# Shaping a helical minibinder for a PLD phosphodiesterase domain

Our target comes from a Bacillota PLD phosphodiesterase domain-containing protein: MKEKGESIAEESVNSIFDKDNFFSVYSNDVMNAAREILIVSPFITRKRTLQMMKYLTVALENKVRVIVVTRPGEDFKEKDRSRIQETVDIMKNAGISIIFKSQIHQKYAVIDQRLVRYGSINLLSFGNAEESIMRLDSLNIASELTCSIENM

And here is our starting design, a 64-residue minibinder: MSRAERKRRRLPRLFRLADNVIDAQNRLLKALRSPRASARTRRRRLRQLQRDVAELQALIRTPQ

Predicted complex (target, then binder):
Amino acid sequence: MKEKGESIAEESVNSIFDKDNFFSVYSNDVMNAAREILIVSPFITRKRTLQMMKYLTVALENKVRVIVVTRPGEDFKEKDRSRIQETVDIMKNAGISIIFKSQIHQKYAVIDQRLVRYGSINLLSFGNAEESIMRLDSLNIASELTCSIENM
Amino acid sequence: MSRAERKRRRLPRLFRLADNVIDAQNRLLKALRSPRASARTRRRRLRQLQRDVAELQALIRTPQ
């Protein structure tokens, strides 16, 4: 196909969701993934992770690469490290690739190097009452976020 | 300014603008759900959200 410099790459904020309505769209985006899911979640909890594993397992069975970036146990109090490690092990045993990055603060997902979920909702942990998450359809933003993990 | 310098400066700005949108939405939601928030406060928070979205969209439309 031809490579033309037209404004075909116009990209925008698609929607903004709150804690009450984000999950169904997010889980559908995960289940419809064809190539890769990158999740950046500084914190993880067992309950939210198991909730998401139902959908991530479907993606893994479809040979989608799933990568989770989270803080290492050393970033937390000693009493929490065993629970965090158990949660990490659940994901690893399912075939998820884990990358540990200290001091990360952003919460986002990049699906198929195009679809971005960005917000205050921690995708692998339960959040606070007034939480929001954006859905962006942007090749450029997806690329920037993916590359930022490699350059940390 | 070199291409590498533009990329390095763009990512922190992307995070800041995206966080501004999320923060503005959260403040608007808090006002919409509070029986004590005035209509003036709700309109002010909506206008701030609209401004923050416009700024983020301008960044998105500018390829690196």
């Amino acid at each position: 196909m031809k490579e033309k410099g037209e404004s075909i790459a116009e990209e925008s904020v698609n929607s903004i969701f709150d804690k009450d309505n984000f999950f169904s769209v997010y889980s559908n985006d995960v289940m419809n993934a064809a190539r890769e899911i990158l999740i950046v979640s500084p914190f993880i909890t067992r309950k939210r992770t198991l909730q998401m594993m139902k959908y991530l397992t479907v993606a893994l069975e479809n040979k989608v690469r799933v990568i989770v970036v989270t803080r290492p146990g050393e970033d937390f109090k000693e009493k929490d490290r065993s629970r965090i490690q158990e949660t990490v092990d659940i994901m690893k045993n399912a075939g998820i690739s884990i990358i540990f990055k200290s001091q990360i603060h952003q919460k986002y997902a990049v699906i198929d190097q195009r679809l971005v979920r960005y917000g205050s909702i921690n995708l692998l942990s339960f959040g606070n009452a007034e939480e929001s998450i954006m859905r962006l359809d942007s090749l450029n933003i997806a690329s920037e976020l993916t590359c930022s993990i490699e350059n940390m | 300014m070199s291409r590498a310098e533009r990329k390095r400066r763009r990512l922190p700005r992307l995070f800041r603008l995206a966080d501004n949108v999320i923060d503005a939405q959260n403040r608007l939601l808090k006002a919409l759900r509070s029986p004590r928030a005035s209509a003036r406060t709700r309109r002010r928070r909506l206008r701030q959200l609209q401004r923050d979205v416009a700024e983020l969209q301008a960044l998105i439309r500018t390829p690196q």

Let's look at the site. The target offers a stretch of β-sheet, including I16, Y118, S132 and M134, beside a helix bearing I141, E144 and L145. The binder lays its first helix across both and adds a few contacts from its second.

Every structure and binding outcome here is computed; nothing is measured. We compare each mutant with the template, the best design so far.

## 1. Position 15

We begin with F to A at position 15, and the mutant is predicted to bind worse. In the template, this first-helix ring lies against the target's Q106, Y108, Y118 and L145. With alanine, the binder cannot be placed reliably, perhaps because a methyl group covers so little of that patch.

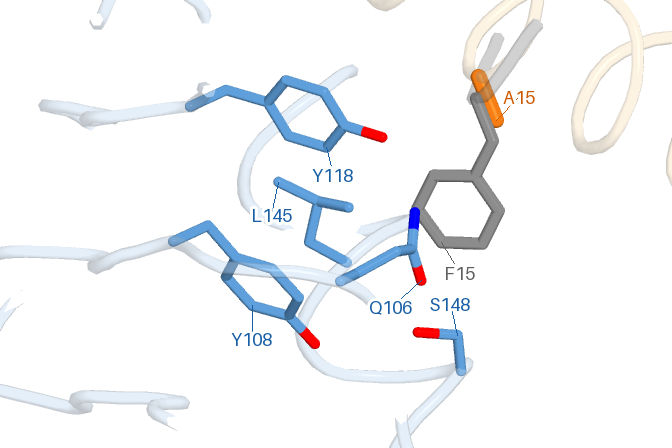
F to A at position 15 near target Q106, Y108, Y118 and L145, with the old side chain gray, the new one orange and target residues blue. Each close-up shows one of several predicted models, with close polar atoms joined by dashes; some don't hold up in repeat predictions, and the text doesn't count them.

## 2. Position 22

Next, I to F at position 22 is predicted to weaken binding. The isoleucine rests on the target's G119, S120 and S132 through M134. The mutant yields no trustworthy complex, so we have no new contacts to explain why the ring fares poorly in this template.

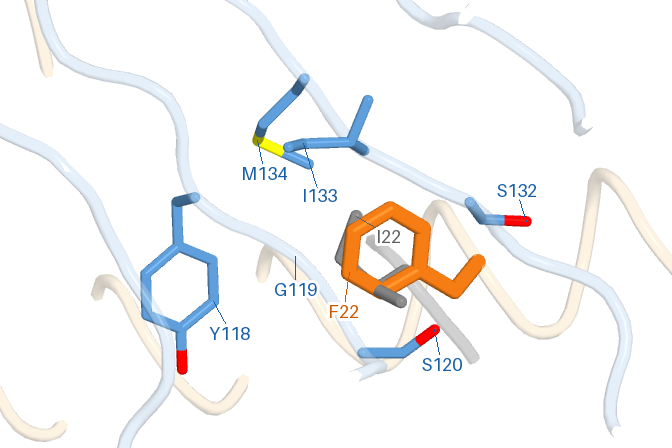
I to F at position 22, beside target G119, S120, S132 and M134.

## 3. Positions 56 and 64

With L to D at position 56 and Q to R at position 64, predicted affinity decreases. The second-helix leucine touches target V13 and M134, and the terminal glutamine touches target E144. The mutant's placement is uncertain. A carboxylate against nonpolar neighbors could be costly, but either substitution may contribute.

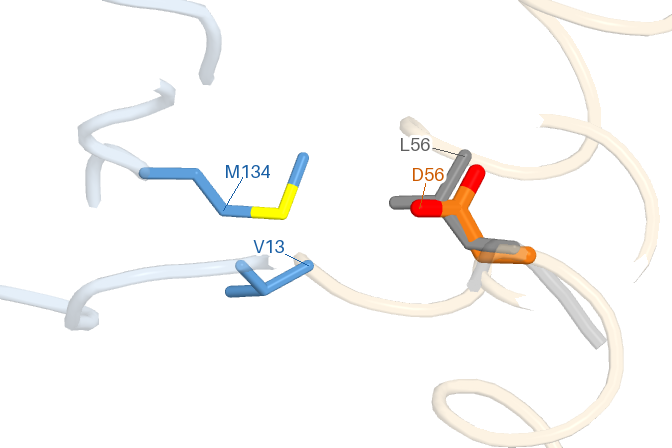
L to D at position 56, beside target V13 and M134.

## 4. Position 18

Changing A to Q at position 18 gives what is expected to be a weaker binder. The alanine sits against the target's Y118, and no dependable arrangement emerges with glutamine. There may be too little room for a long polar side chain.

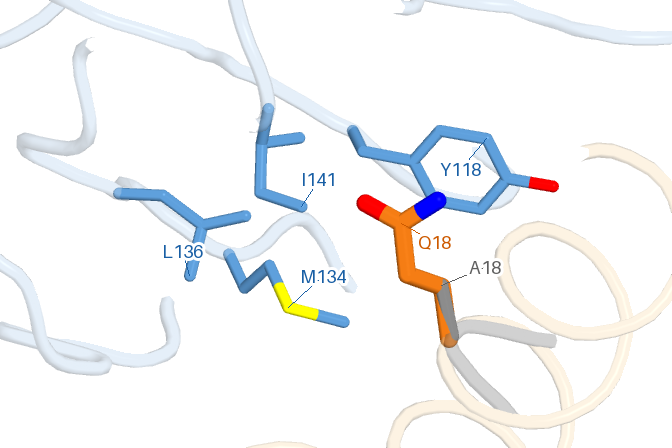
A to Q at position 18, among target Y118, M134, L136 and I141.

## 5. Position 56

For L to S at position 56, predicted binding is weaker, and the model cannot settle on a complex. This time the substitution stands alone, suggesting that leucine's nonpolar bulk against target V13 and M134 matters.

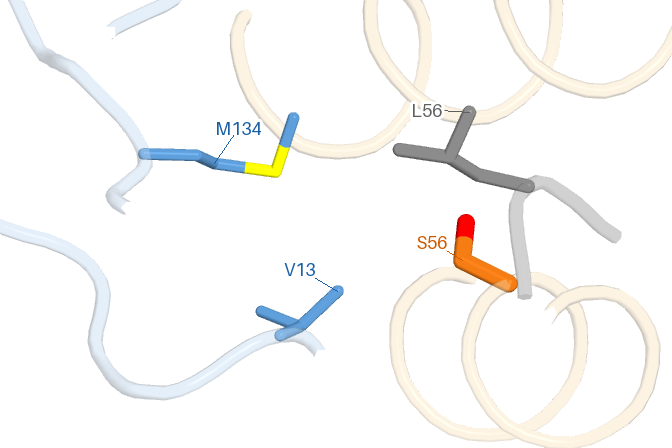
L to S at position 56, next to target V13 and M134.

## 6. Positions 15 and 33

Now take F to N at position 15 with R to H at position 33. The pair is predicted to weaken binding, and leaves the docking unresolved. It removes both the ring beside target Y118 and the arginine that forms salt bridges with target D18, D20 and E130. We cannot apportion the damage.

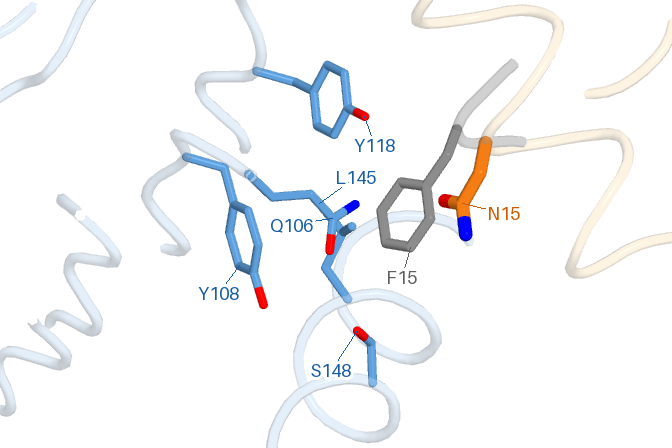
F to N at position 15, near target Q106, Y108, Y118 and L145.

## 7. Positions 11 and 26

Combining L to H at position 11 with N to I at position 26 is predicted to weaken binding. The leucine touches target S148, while the asparagine hydrogen-bonds to target S120, S132 and the nearby backbone. Isoleucine's side chain cannot make those bonds, but without a credible mutant structure that remains only a possible cause.

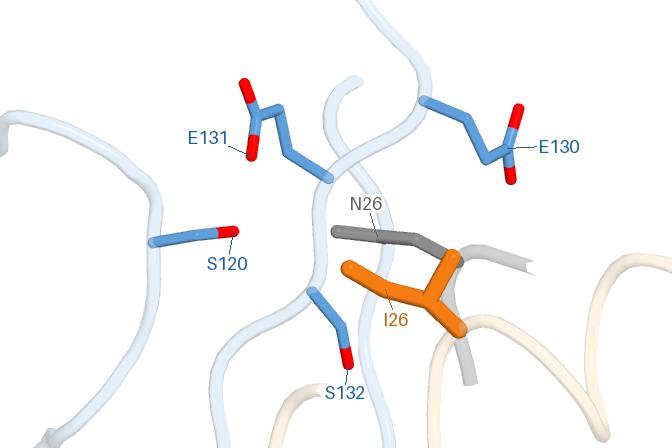
N to I at position 26, beside target S120, E130, E131 and S132.

## 8. Position 25

With Q to N at position 25, predicted affinity is about the same. The shorter amide still reaches target I16 and S132 and adds a hydrogen bond to the serine. An extra hydrogen bond need not bring a net gain, and we keep the template.

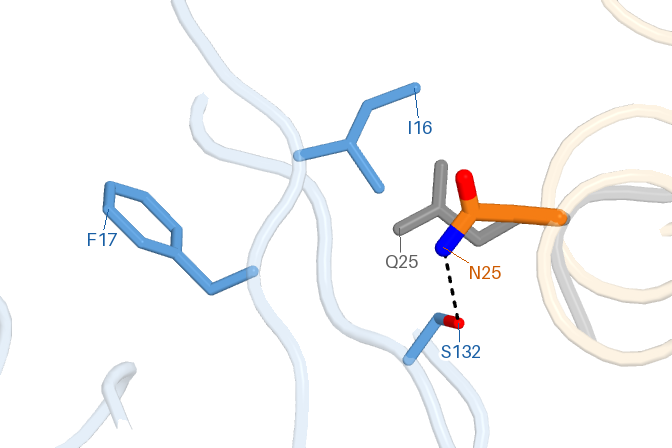
Q to N at position 25, near target I16, F17 and S132.

## 9. Position 15

F to Y at position 15 leaves predicted binding essentially unchanged. The ring keeps target Q106, Y118 and L145 but loses Y108, and binder N26 gives up its bond to the target's E130 backbone. Set beside alanine, this suggests that the ring matters and a hydroxyl is merely tolerated. Phenylalanine stays.

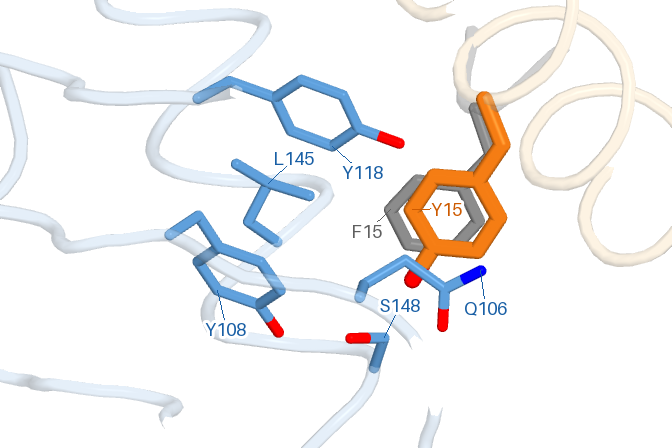
F to Y at position 15, among target Q106, Y108, Y118 and L145.

## 10. Position 22

The mutant with I to K at position 22 is predicted to bind worse, and has no well-defined position on the target. Lysine would probably bring an unpaired charge onto the sheet near target G119 and M134, where isoleucine offers only hydrocarbon.

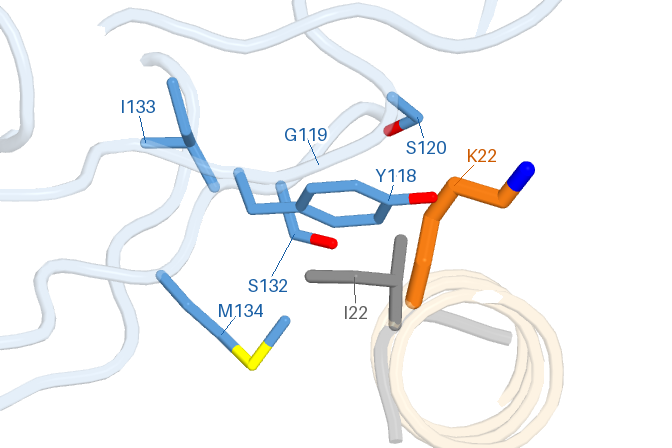
I to K at position 22, over target G119, S132, I133 and M134.

## 11. Positions 14 and 64

With L to F at position 14 and Q to A at position 64, predicted affinity increases. The leucine contacts target I141 and E144; the ring keeps I141 and reaches Y118 and L136, a more hydrophobic setting. The alanine only grazes target N140, where glutamine meets E144. Binder L11 also shifts from target S148 to E144 and L145. The ring is a plausible cause, though not isolated, and both substitutions enter the template.

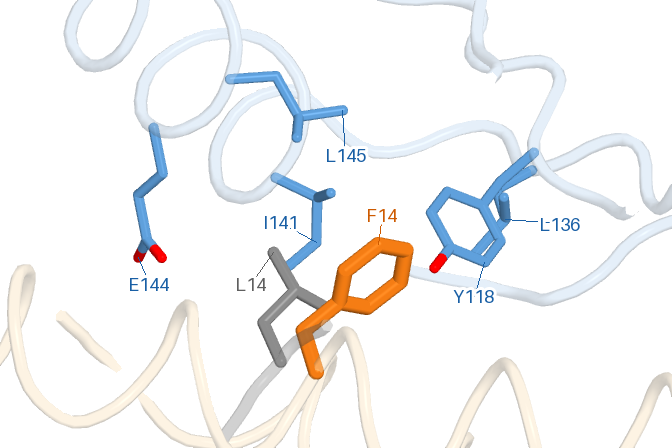
L to F at position 14, among target Y118, L136, I141 and E144.

## 12. Positions 14 and 61

Here we make F to L at position 14 and R to A at position 61, and predicted binding is weaker. Leucine returns to target I141 and E144, abandoning Y118 and L136. That fits a useful role for the ring, but alanine also loses the arginine's hydrogen bond to the target's E11 backbone.

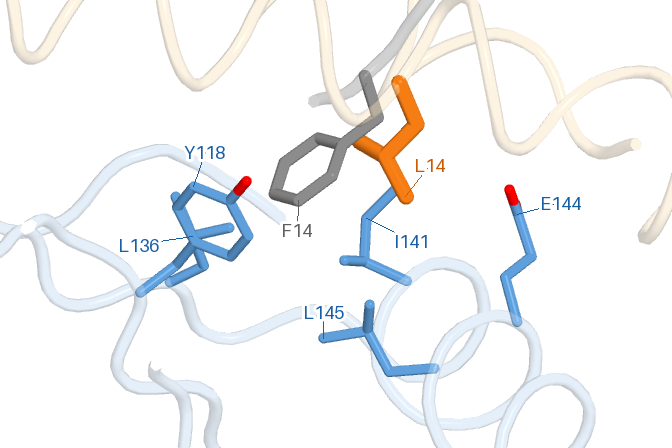
F to L at position 14, near target Y118, L136, I141 and E144.

## 13. Positions 19 and 56

D to T at position 19, together with L to Q at position 56, is predicted to bind far worse. The aspartate hydrogen-bonds to target Y118, and the leucine covers target V13 and M134. No convincing complex forms in the model. Once again position 56 turns polar, although the threonine may share the blame.

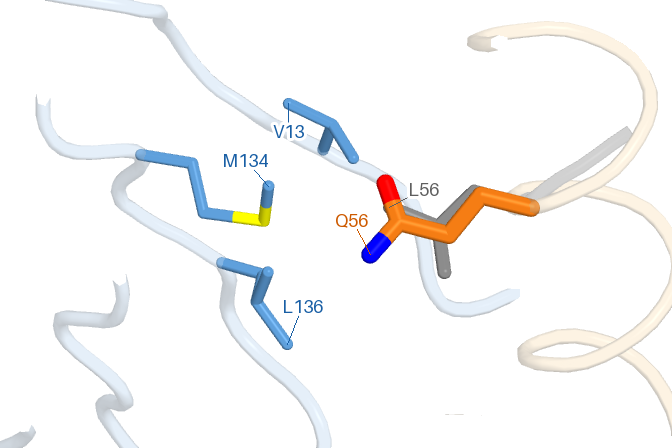
L to Q at position 56, beside target V13, M134 and L136.

## 14. Positions 15 and 60

Putting in F to K at position 15 and I to K at position 60 makes predicted affinity decrease. Binder K15 retains only target Q106, losing Y118 and L145, and K60 trades target E11 and I141 for L136. The salt bridge from binder R10 to target E144 also disappears. Charged side chains seem a poor match for these largely nonpolar spots.

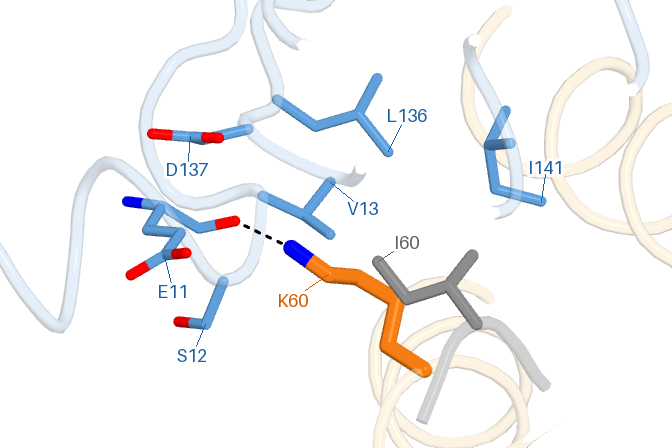
I to K at position 60, near target E11, L136 and I141.

## 15. Position 53

V to F at position 53 is predicted to strengthen binding. This second-helix valine hardly reaches target I16, whereas phenylalanine rests against target N14. The larger side chain may close a gap, even though a few contacts elsewhere go, including binder L56 with target V13. This mutant becomes the template.

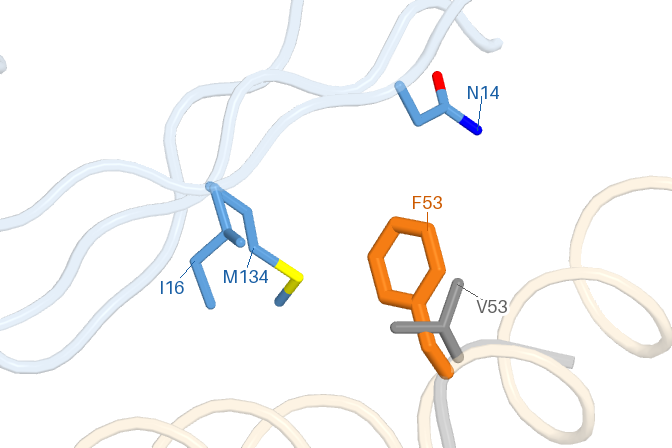
V to F at position 53, near target N14, I16 and M134.

## 16. Positions 10 and 22

With R to Y at position 10 and I to F at position 22, the mutant is expected to be a much stronger binder. Tyrosine still lies against target E144, without the salt bridge. The ring at 22 keeps the isoleucine's sheet contacts and adds target I16 and Y118. Binder F53 and L56 now reach target L136, while binder D19 and N26 lose hydrogen bonds to target Y118 and S132, respectively.

Remember that the same substitution at 22 is predicted to weaken the starting design. Its value may depend on the tyrosine or on the substitutions already adopted; we cannot say which. We carry both forward.

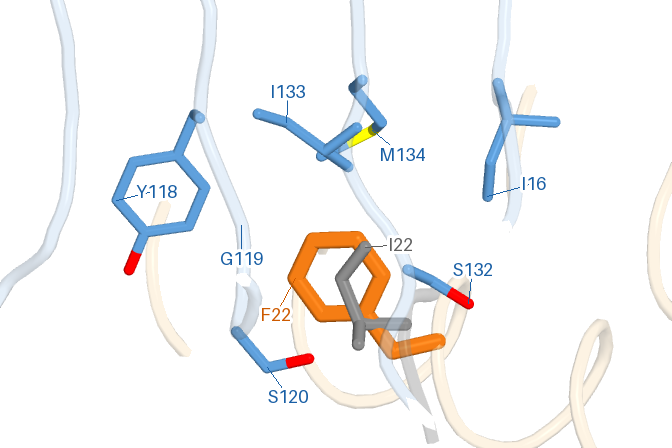
I to F at position 22, among target I16, Y118, G119, S132 and M134.

## 17. Positions 7 and 13

For K to R at position 7 and R to E at position 13, predicted affinity barely moves. Arginine does not maintain the lysine's salt bridge to target E144, and position 13 has no lasting target contact either way. That bridge looks dispensable here, and the template stands.

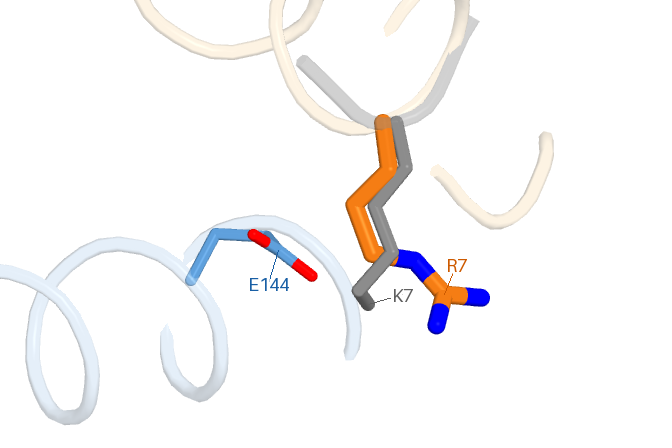
K to R at position 7, beside target E144.

## 18. Position 57

Q to A at position 57 is predicted to weaken binding greatly. The glutamine lies against target N14 and hydrogen-bonds to it; alanine does neither. Contacts also lapse between binder F22, Q25 and F53 and the target strand from S15 to F17. This amide may help hold both helices in register.

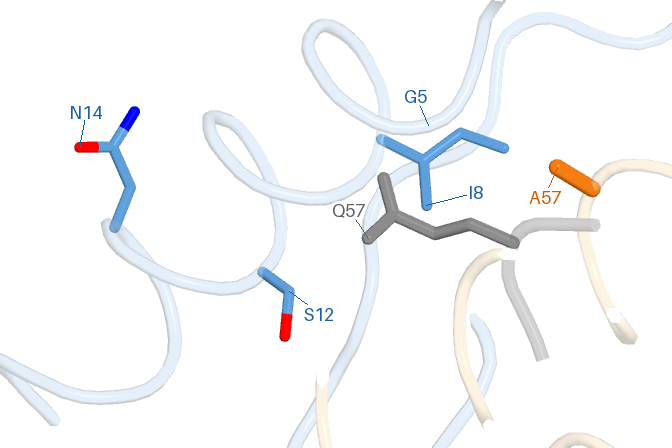
Q to A at position 57, near target G5, I8, S12 and N14.

## 19. Positions 33 and 61

With R to Q at position 33 and R to G at position 61, predicted binding is weaker. The glutamine loses the salt bridge to target D20. Glycine only brushes target N140, to which the arginine's backbone is hydrogen-bonded, and it may also loosen the helix end. Either could matter.

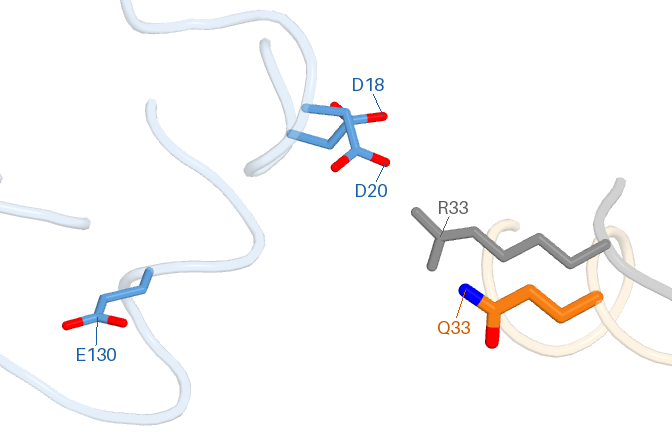
R to Q at position 33, near target D18, D20 and E130.

## What this target wants

Our best design is mutant 16, predicted to bind far better than the start, with a confidently modelled interface: MSRAERKRRYLPRFFRLADNVFDAQNRLLKALRSPRASARTRRRRLRQLQRDFAELQALIRTPA

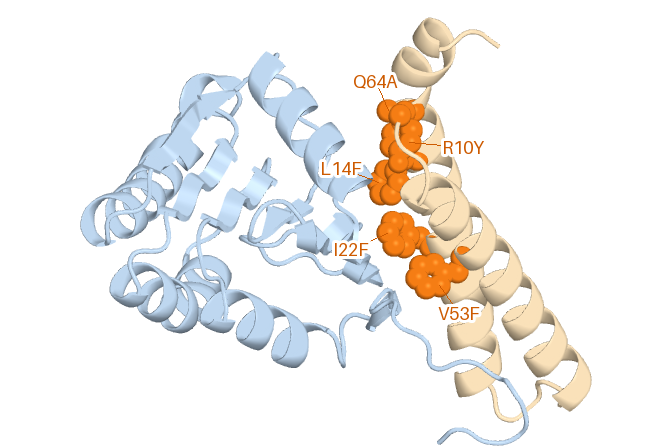
The final complex, with the target pale blue, the binder pale orange and side chains that differ from the start as orange spheres.

The predictions favor broad aromatic coverage of the target's sheet and neighboring helix. Binder position 15 wants phenylalanine or tyrosine against target Y118 and L145, and position 53 favors phenylalanine over valine, near target N14. Binder F14 and F22 extend that coverage, though both arrive with partners, Y10 in the case of F22, and F22 appears to depend on context.

Around those rings, the predictions favor a small residue at binder position 18, leucine at 56 against target M134, and glutamine at 57 to hydrogen-bond with target N14. Position 25 accepts either amide. Binder R33, I60 and R61 are worth keeping, on evidence from paired substitutions only.

What should we avoid? The predictions disfavor lysine at binder position 22, polar residues at 56, and trimming 15 or 57 to alanine. Salt bridges to target E144 appear less important than a close nonpolar fit.